Student: The target is a bacterial PEBP family protein, with this sequence: MRLMTTALALILVPNGILLAETYDVDVWADNWFEMRVNGKQVAEDSVPITMERSFNAESFSFEAEKPFIIGVVAKDFKENDTGLEYIGTRRQQMGDGGVILQIRNASGKTVVVSNDLWQCQVIHTGPLDKSCENESNPVAGEVPCGFEASDEPDGWDMSGFDASDWAQASVYTAAEVDPKFGYDEIEWDVDAQLIWGPDLEQSNTVLCRLSVE

The starting binder is a nanobody, with this sequence: QVQLVESVGGLVQPGDSLRLSCAASGPNVNTYNIAWFRQVPGKEREFVSHILSFGSTDYADSVEGRFTISRDSAKRTVYLQMNTLAPEDTAAYYCAATKIVPVDDFPEKYFDSWGQGTLVTVSS

Here is the predicted structure of the unmutated complex.
Amino acid sequence: MRLMTTALALILVPNGILLAETYDVDVWADNWFEMRVNGKQVAEDSVPITMERSFNAESFSFEAEKPFIIGVVAKDFKENDTGLEYIGTRRQQMGDGGVILQIRNASGKTVVVSNDLWQCQVIHTGPLDKSCENESNPVAGEVPCGFEASDEPDGWDMSGFDASDWAQASVYTAAEVDPKFGYDEIEWDVDAQLIWGPDLEQSNTVLCRLSVE
Amino acid sequence: QVQLVESVGGLVQPGDSLRLSCAASGPNVNTYNIAWFRQVPGKEREFVSHILSFGSTDYADSVEGRFTISRDSAKRTVYLQMNTLAPEDTAAYYCAATKIVPVDDFPEKYFDSWGQGTLVTVSS
């Protein structure tokens, strides 16, 4: 009497059919940016943030396996927490922000642009009252030169972060931002837009994230 | 057109230290990410360490805590300080350059320029 045992064949499907791909990025920021992918820094602005000549475009490449999170830290120059520049001179003013980016995949197709699909959180706002710009001796935290600041939320640049209470990026025209040297060196995709927080002058540090599926 | 030249390696005893250098020449060499790879004959080339153009570093698990990578931008040179060497570290060491930042994977195919390699032998 022969027992036939049916062997259950376990079909092992290999993980890793999703392969890493290279991406080419162009970024311009007023004044400075850092980009991360899944929390890992892939670039920062090569020009240090200063009052002068903090404008340039950056072009760089990274490799990542989809899905991934892009995080951008974008900063407008300020001398202190008032958010002002040229403090104590006749040029004393709030600065303007703005960032634009595009990403091409390995075939050269644009697959990501800056636009209102990005979710952004402002972590430095100042001055809270725009009349601070006219103060002869502005003091950060004293009326009218109040400010708000917070730390980066843990894990905001990684998968699993709940960004449901973050705002959409605000979109601005080139006329509103008045982008400087470096911007014109890049041929921007027609869909790439200048973005920032809700006020170009008062939002000084902006975190923006996008999930790439 | 980045060109890379490794320093002369050597024969050392277990527990010794050795410092390798990778001298870079060509246009904009400081904007490149530099990595060290190593290869034992008959095996695939493996990642050892990298330093990105903006200073971020990473290490293979097998060398973390023992090896240190650093960059001197003025000298256009990247160093690999190898401490507490063991026979398992015997290999040909290569420096390589790329503009690509690895996030999930570190395949050698992403590197555009390679040094000739230098042999490090740790006696048993």

How does it sit on the target?

Tutor: The complexes here are computed models, so structures and binding outcomes alike are predictions rather than measurements. Numbering runs sequentially along each chain, not by an antibody scheme.

The nanobody's CDR3 lies along a target strand, where Val101 and Val103 make backbone-to-backbone hydrogen bonds, both with the target's Glu63 and Val101 also with its Ser61. Side chains of the loop cover the target's Thr22, Val37, Val42 and the stretch from Phe62 to Glu65. From CDR2, Phe54 rests on the target's Gln41, Val42 and Ala43. This is our first working design.

Student: What happens with phenylalanine in place of the binder's Ile100?

Tutor: Ile100 lies against the target's Thr22, Phe62 and Glu63. The mutant comes out far behind in the prediction, with no reliable placement on the target. A rigid aromatic ring may be too bulky for this spot.

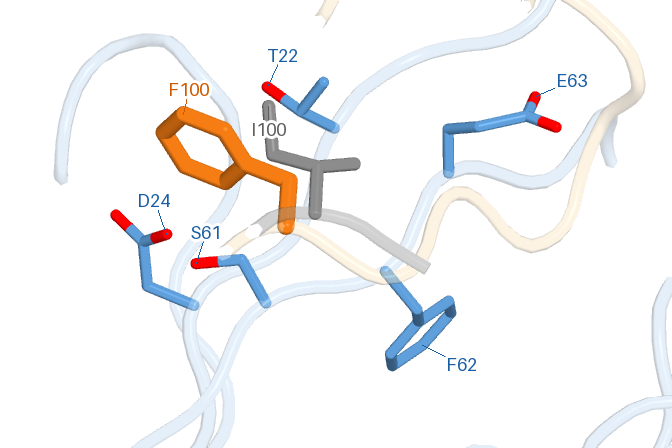
Phenylalanine in place of Ile100, overlaid on the earlier pose near target Thr22, Phe62 and Glu63, with the old side chain gray, the new one orange and target residues blue. In every panel, a dashed line is a polar contact in that particular model; the description keeps to bonds found in a majority of the models.

Student: And lysine in place of the binder's Phe54?

Tutor: That ring covers the target's Gln41, Val42 and Ala43. This mutant is predicted to bind much more weakly, and its position is uncertain. A charged, flexible side chain is probably a poor cover for a largely nonpolar patch.

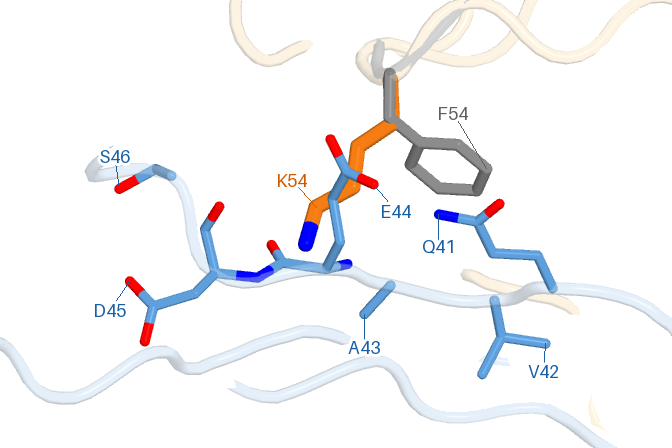
Lysine in place of Phe54, overlaid on the earlier pose beside target Gln41, Val42 and Ala43.

Student: Suppose the binder has tryptophan in place of Asp58, leucine in place of Val101 and lysine in place of Asp104.

Tutor: Asp58 only grazes the target's Lys40, Val101 sits on its Val42 and Phe62, and Asp104 meets its Ala64 and Glu65, hydrogen bonding to the latter's backbone. The trio falls far behind in the prediction. No dependable complex emerges, and the blame cannot be divided among the edits.

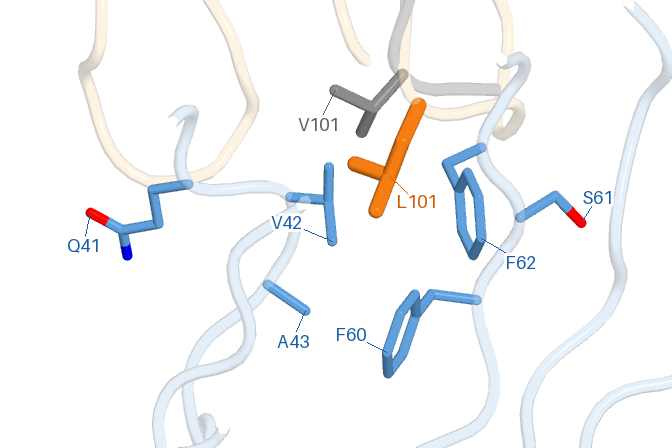
Leucine in place of Val101, overlaid on the earlier pose near target Val42, Ser61 and Phe62.

Student: What about lysine in place of the binder's Tyr110?

Tutor: Tyr110 leans on the target's Thr22 and Glu63. Predicted binding is about the same, so the working design keeps tyrosine. Lysine forms a salt bridge with Glu63 but leaves Thr22, and the binder's Asp104 loses its packing against the target's Ala64 and Glu65. The gains and losses may cancel.

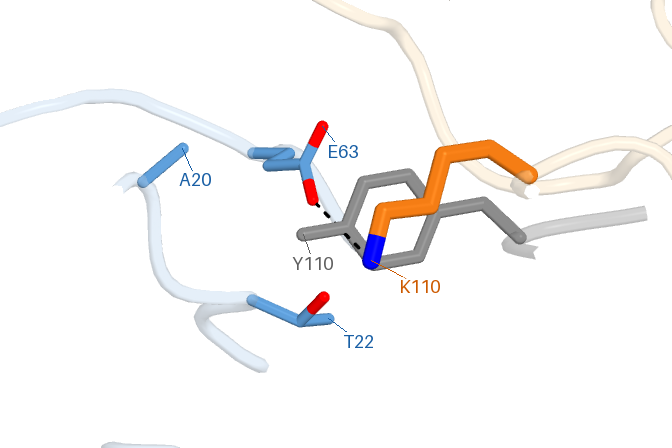
Lysine in place of Tyr110, with target Ala20, Thr22 and Glu63.

Student: How does the binder fare with methionine in place of Phe54, aspartate in place of Pro102 and lysine in place of Val103?

Tutor: Phe54 covers the patch around the target's Val42, Pro102's backbone hydrogen bonds to its Lys40, and Val103 nestles among its Val37, Phe62, Glu63 and Ala64. Binding is predicted to be much weaker, with no convincing arrangement of the pair. Burying lysine's charge could be costly, though no edit is isolated here.

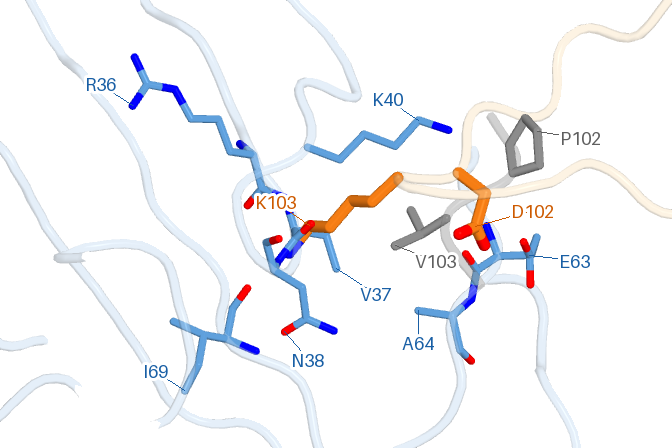
Lysine in place of Val103 and aspartate in place of Pro102, overlaid on the earlier pose near target Val37, Lys40 and Glu63.

Student: And histidine in place of the binder's Val103, alone?

Tutor: The valine occupies that mostly hydrophobic niche by the target's Val37 and Ala64. Histidine comes out far behind in the prediction. Its contacts are uncertain, but a polar ring plausibly fits there less well than an aliphatic side chain.

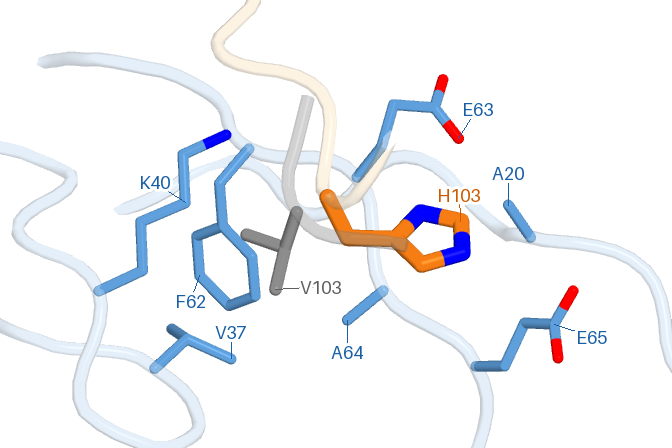
Histidine in place of Val103, with target Val37, Phe62, Glu63 and Ala64.

Student: What if the binder takes glycine in place of Ile100, threonine in place of Val103 and valine in place of Asp105?

Tutor: Ile100 and Val103 both touch the target's Phe62, while Asp105 just brushes its Glu63. The mutant is predicted to bind far more weakly and has no settled placement. Giving up hydrophobic surface at two positions is a reasonable suspect, but the effects cannot be separated.

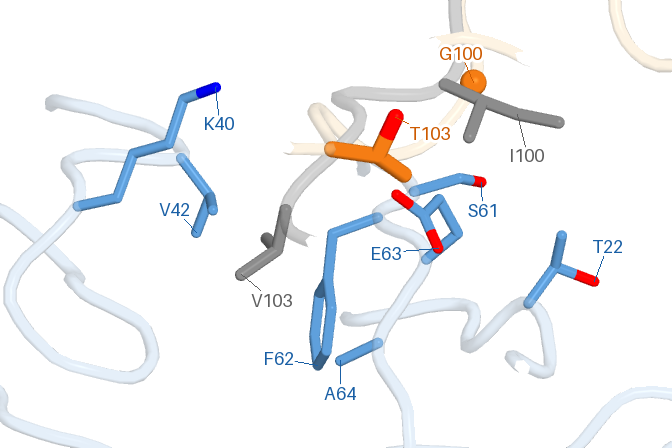
Threonine in place of Val103 and glycine in place of Ile100, overlaid on the earlier pose near target Thr22, Phe62 and Ala64.

Student: What does glycine in place of the binder's Val103 do?

Tutor: It removes the side chain that reaches the target's Val37, Phe62 and Ala64. The prediction puts it behind, without a trustworthy binding mode. Glycine probably leaves the niche empty and loosens the backbone that pairs with the target strand.

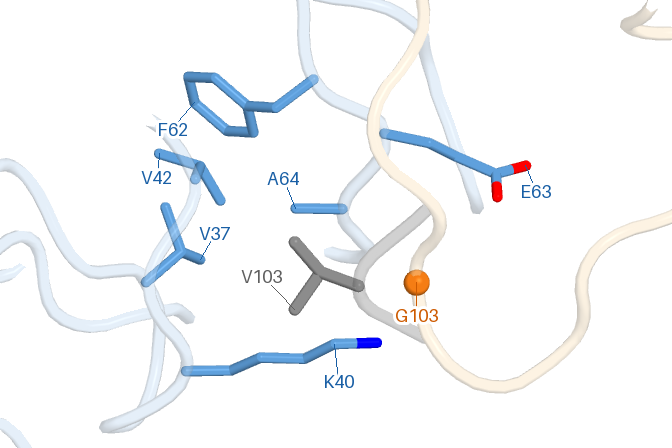
Glycine in place of Val103, with target Val37, Phe62 and Ala64.

Student: And glutamate in place of the binder's Ile100?

Tutor: Isoleucine offers a nonpolar surface to the target's Thr22, Phe62 and Glu63. With glutamate, predicted binding is much weaker and the complex is poorly defined. An acid would likely pack badly and be repelled by Glu63.

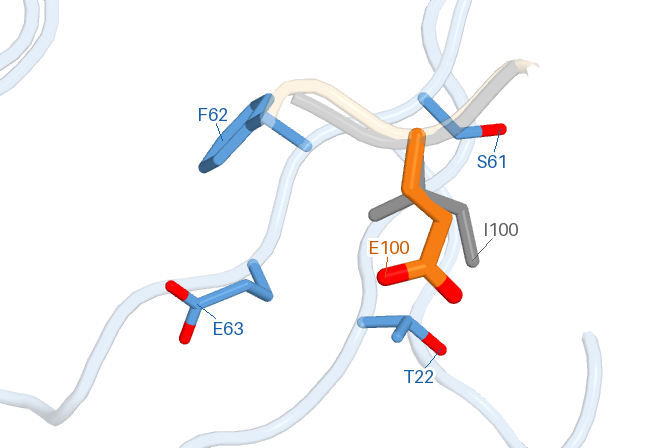
Glutamate in place of Ile100, overlaid on the earlier pose near target Thr22, Phe62 and Glu63.

Student: Consider a binder with phenylalanine in place of Tyr32, leucine in place of Val103 and glycine in place of Asp104.

Tutor: Tyr32, in CDR1, has no consistent contact, Val103 fills its niche, and Asp104 lies on the target's Ala64 and Glu65. This mutant comes out behind in the prediction and cannot be placed reliably. Leucine's shape or glycine's flexibility might disturb the loop, but neither is tested alone.

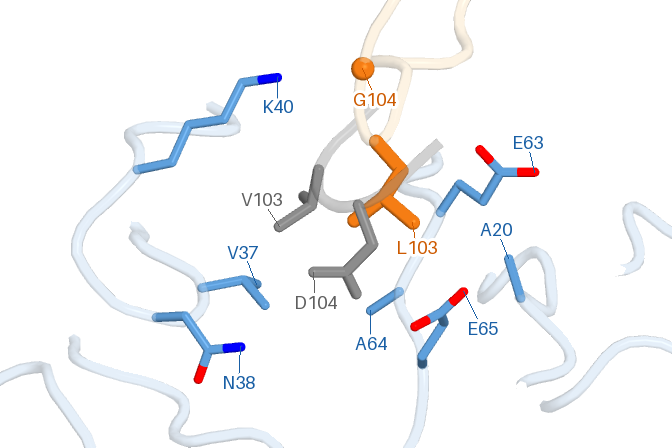
Leucine in place of Val103 and glycine in place of Asp104, with target Val37, Ala64 and Glu65.

Student: What about asparagine in place of the binder's Asp105?

Tutor: Asp105 makes only glancing contact with the target's Glu63. The mutant is predicted to bind more tightly and becomes the working design. Asn105 settles against Glu63 and hydrogen bonds to both it and the target's Glu65. The likely reason is that a neutral amide can donate hydrogen bonds to acids that would repel aspartate.

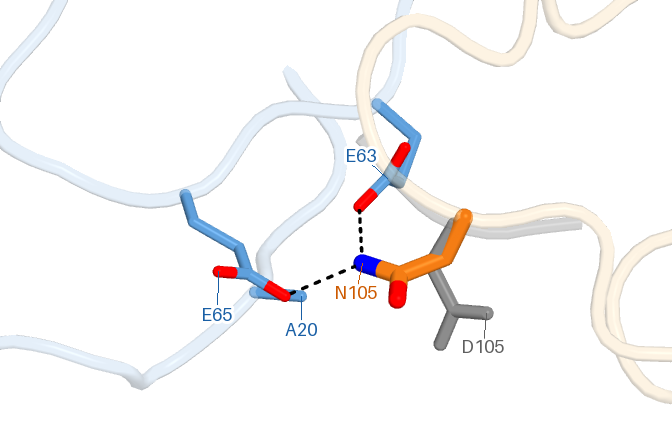
Asparagine in place of Asp105, with target Ala20, Glu63 and Glu65.

Student: On that design, what does glutamate in place of the binder's Tyr110 do?

Tutor: The tyrosine spans the target's Thr22 and Glu63. Glutamate comes out behind in the prediction. It still touches Glu63, putting like charges together, and the binder's Val103 and Asp104 each lose a backbone hydrogen bond to that residue. Repulsion seems to unsettle the neighboring contacts.

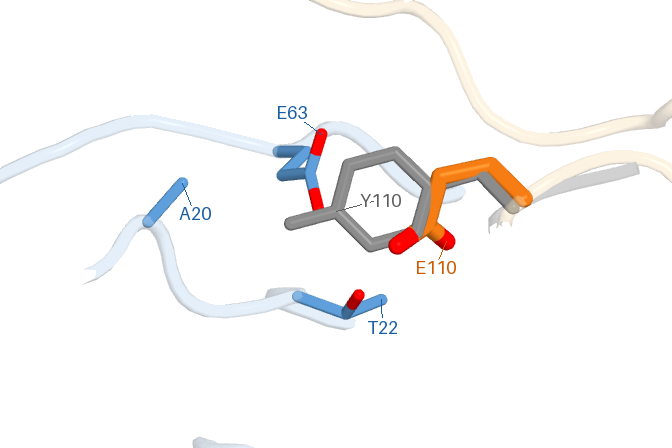
Glutamate in place of Tyr110, with target Ala20, Thr22 and Glu63.

Student: And isoleucine in place of the binder's Val103?

Tutor: Valine still contacts the target's Val37, Phe62 and Ala64 and pairs with its Glu63. Much weaker binding is predicted, with no clear docking position. The extra carbon may be hard to accommodate in the loop as it stands, though there are no contacts to confirm that.

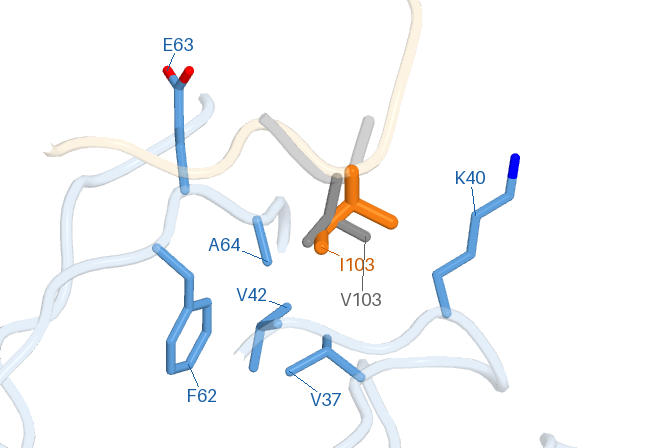
Isoleucine in place of Val103, with target Val37, Val42, Phe62 and Ala64.

Student: What happens with asparagine in place of the binder's Pro107?

Tutor: Pro107 is in CDR3 but has no lasting contact with the target. The mutant comes out far ahead in the prediction, so the working design now carries Asn105 and Asn107. The new residue has no regular partner on the target either, so contacts don't explain the gain. Perhaps releasing proline's backbone restraint lets the loop adopt a more suitable shape.

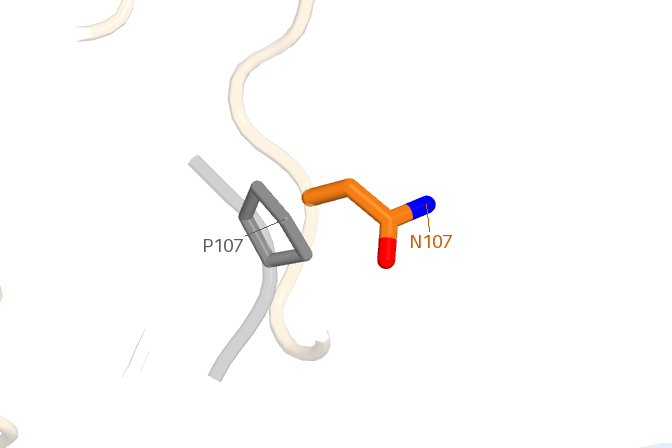
Asparagine in place of Pro107, with no target residue near enough to draw.

Student: Suppose that binder gets lysine in place of Ser56, isoleucine in place of Val103 and aspartate in place of Asn105.

Tutor: Ser56, in CDR2, has no stable contact. Val103 now touches the target's Val37, Glu63 and Ala64, and Asn105 bonds to its Glu63 and Glu65. The combination is predicted to bind more weakly. Ile103 also reaches the target's Lys40 and Val42, but Lys56 merely skims its Gln41, and Asp105 keeps only a backbone hydrogen bond to Glu63. Losing the amide's bonds may contribute, although no single cause is established.

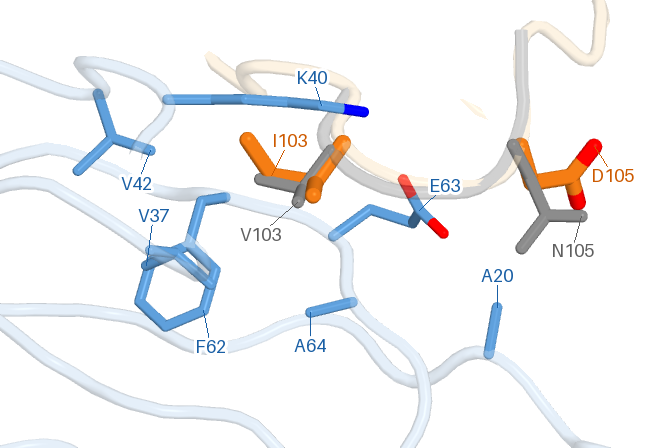
Isoleucine in place of Val103 and aspartate in place of Asn105, with target Val37, Lys40, Val42 and Glu63.

Student: And alanine in place of the binder's Val101?

Tutor: Val101 rests on the target's Val42 and Phe62 and pairs with the backbone of its Ser61 and Glu63. Alanine falls behind in the prediction. It keeps all those partners, so the smaller side chain probably just covers them less fully. A backbone hydrogen bond to the target's Lys40 also shifts from the binder's Pro102 to Val103.

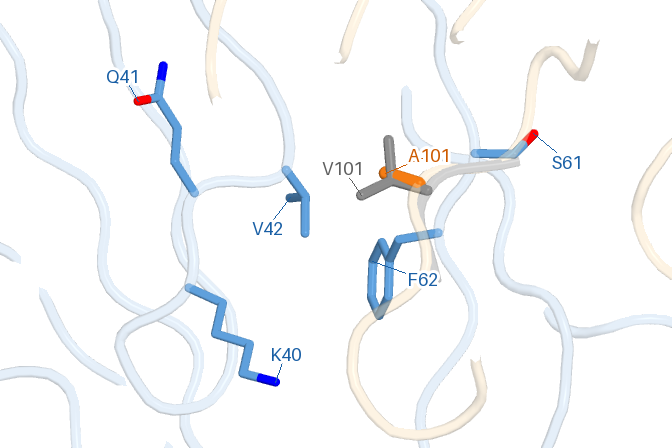
Alanine in place of Val101, with target Val42, Ser61 and Phe62.

Student: What about a binder with leucine in place of Pro102, isoleucine in place of Val103 and aspartate in place of Asn105?

Tutor: Pro102's backbone bonds to the target's Lys40, Val103 sits by its Val37 and Ala64, and Asn105 links its Glu63 and Glu65. This mutant is predicted to bind more tightly, and all three edits enter the working design. Leu102 lies against the target's Glu63, Ile103 extends to its Lys40 and Val42, and Ile100 gains contact with its Ser61. Asp105 touches the target's Ala20 and Glu63 despite the like charge.

The same edits at 103 and 105 come out behind when paired with Lys56. That suggests leucine helps, perhaps by freeing the backbone, but the comparison also removes the lysine.

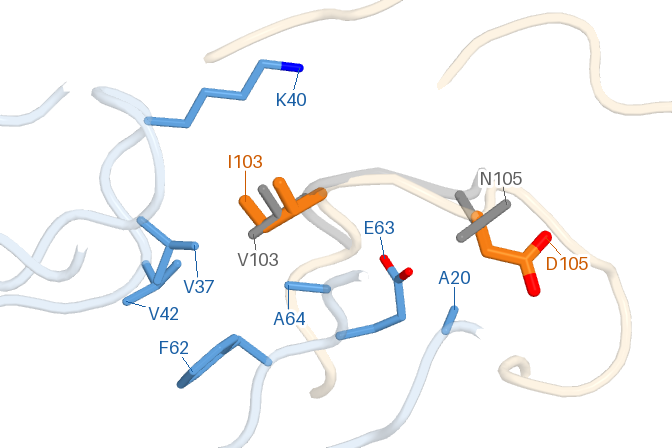
Isoleucine in place of Val103 and aspartate in place of Asn105, with target Ala20, Val37, Lys40 and Glu63.

Student: And arginine in place of the binder's Ile100?

Tutor: Ile100 now covers the target's Thr22, Ser61 and Phe62. Arginine comes out far behind in the prediction, with no credible placement, so isoleucine stays. As with phenylalanine and glutamate, the site appears to prefer a compact aliphatic group.

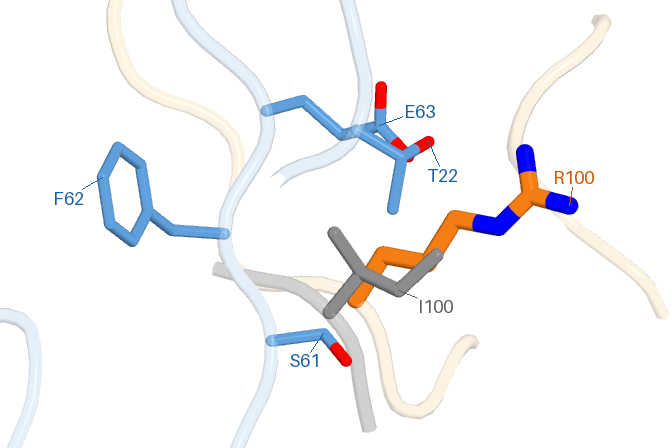
Arginine in place of Ile100, with target Thr22, Ser61, Phe62 and Glu63.

Student: Which design is best overall?

Tutor: It is the working design with leucine in place of Pro102, isoleucine in place of Val103 and asparagine in place of Pro107, with position 105 back to aspartate. Its interface is modeled with confidence, and it is predicted to bind much more tightly than the start. Its sequence is: QVQLVESVGGLVQPGDSLRLSCAASGPNVNTYNIAWFRQVPGKEREFVSHILSFGSTDYADSVEGRFTISRDSAKRTVYLQMNTLAPEDTAAYYCAATKIVLIDDFNEKYFDSWGQGTLVTVSS

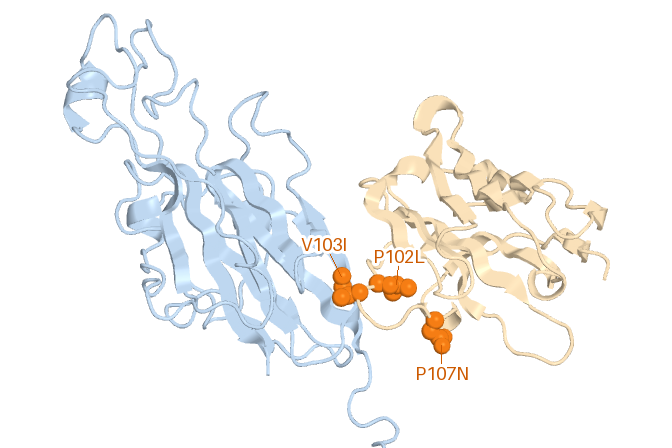
The whole final complex, with the target pale blue, the binder pale orange and side chains that differ from the start as orange spheres.

Student: So what does this target want from a binder?

Tutor: The predictions favor a CDR3 that pairs its backbone with the target's Ser61 and Glu63 and lays branched aliphatic side chains over the surface around its Val37, Val42 and Phe62. In the binder, that means isoleucine at 100, valine at 101 and valine or isoleucine at 103, supported by phenylalanine at 54. Context matters at 103, since isoleucine comes out ahead only alongside Leu102, Asp105 and Asn107. Asparagine at 107 is strongly favored over proline even without a steady target contact.

Near the target's Glu63 and Glu65, the predictions accept tyrosine or lysine at binder position 110 but disfavor glutamate. They prefer asparagine at 105 as a single edit, although the best design has aspartate there. They argue against lysine at 54, a charge or an aromatic ring at 100, histidine at 103, and shrinking the side chains at 101 or 103.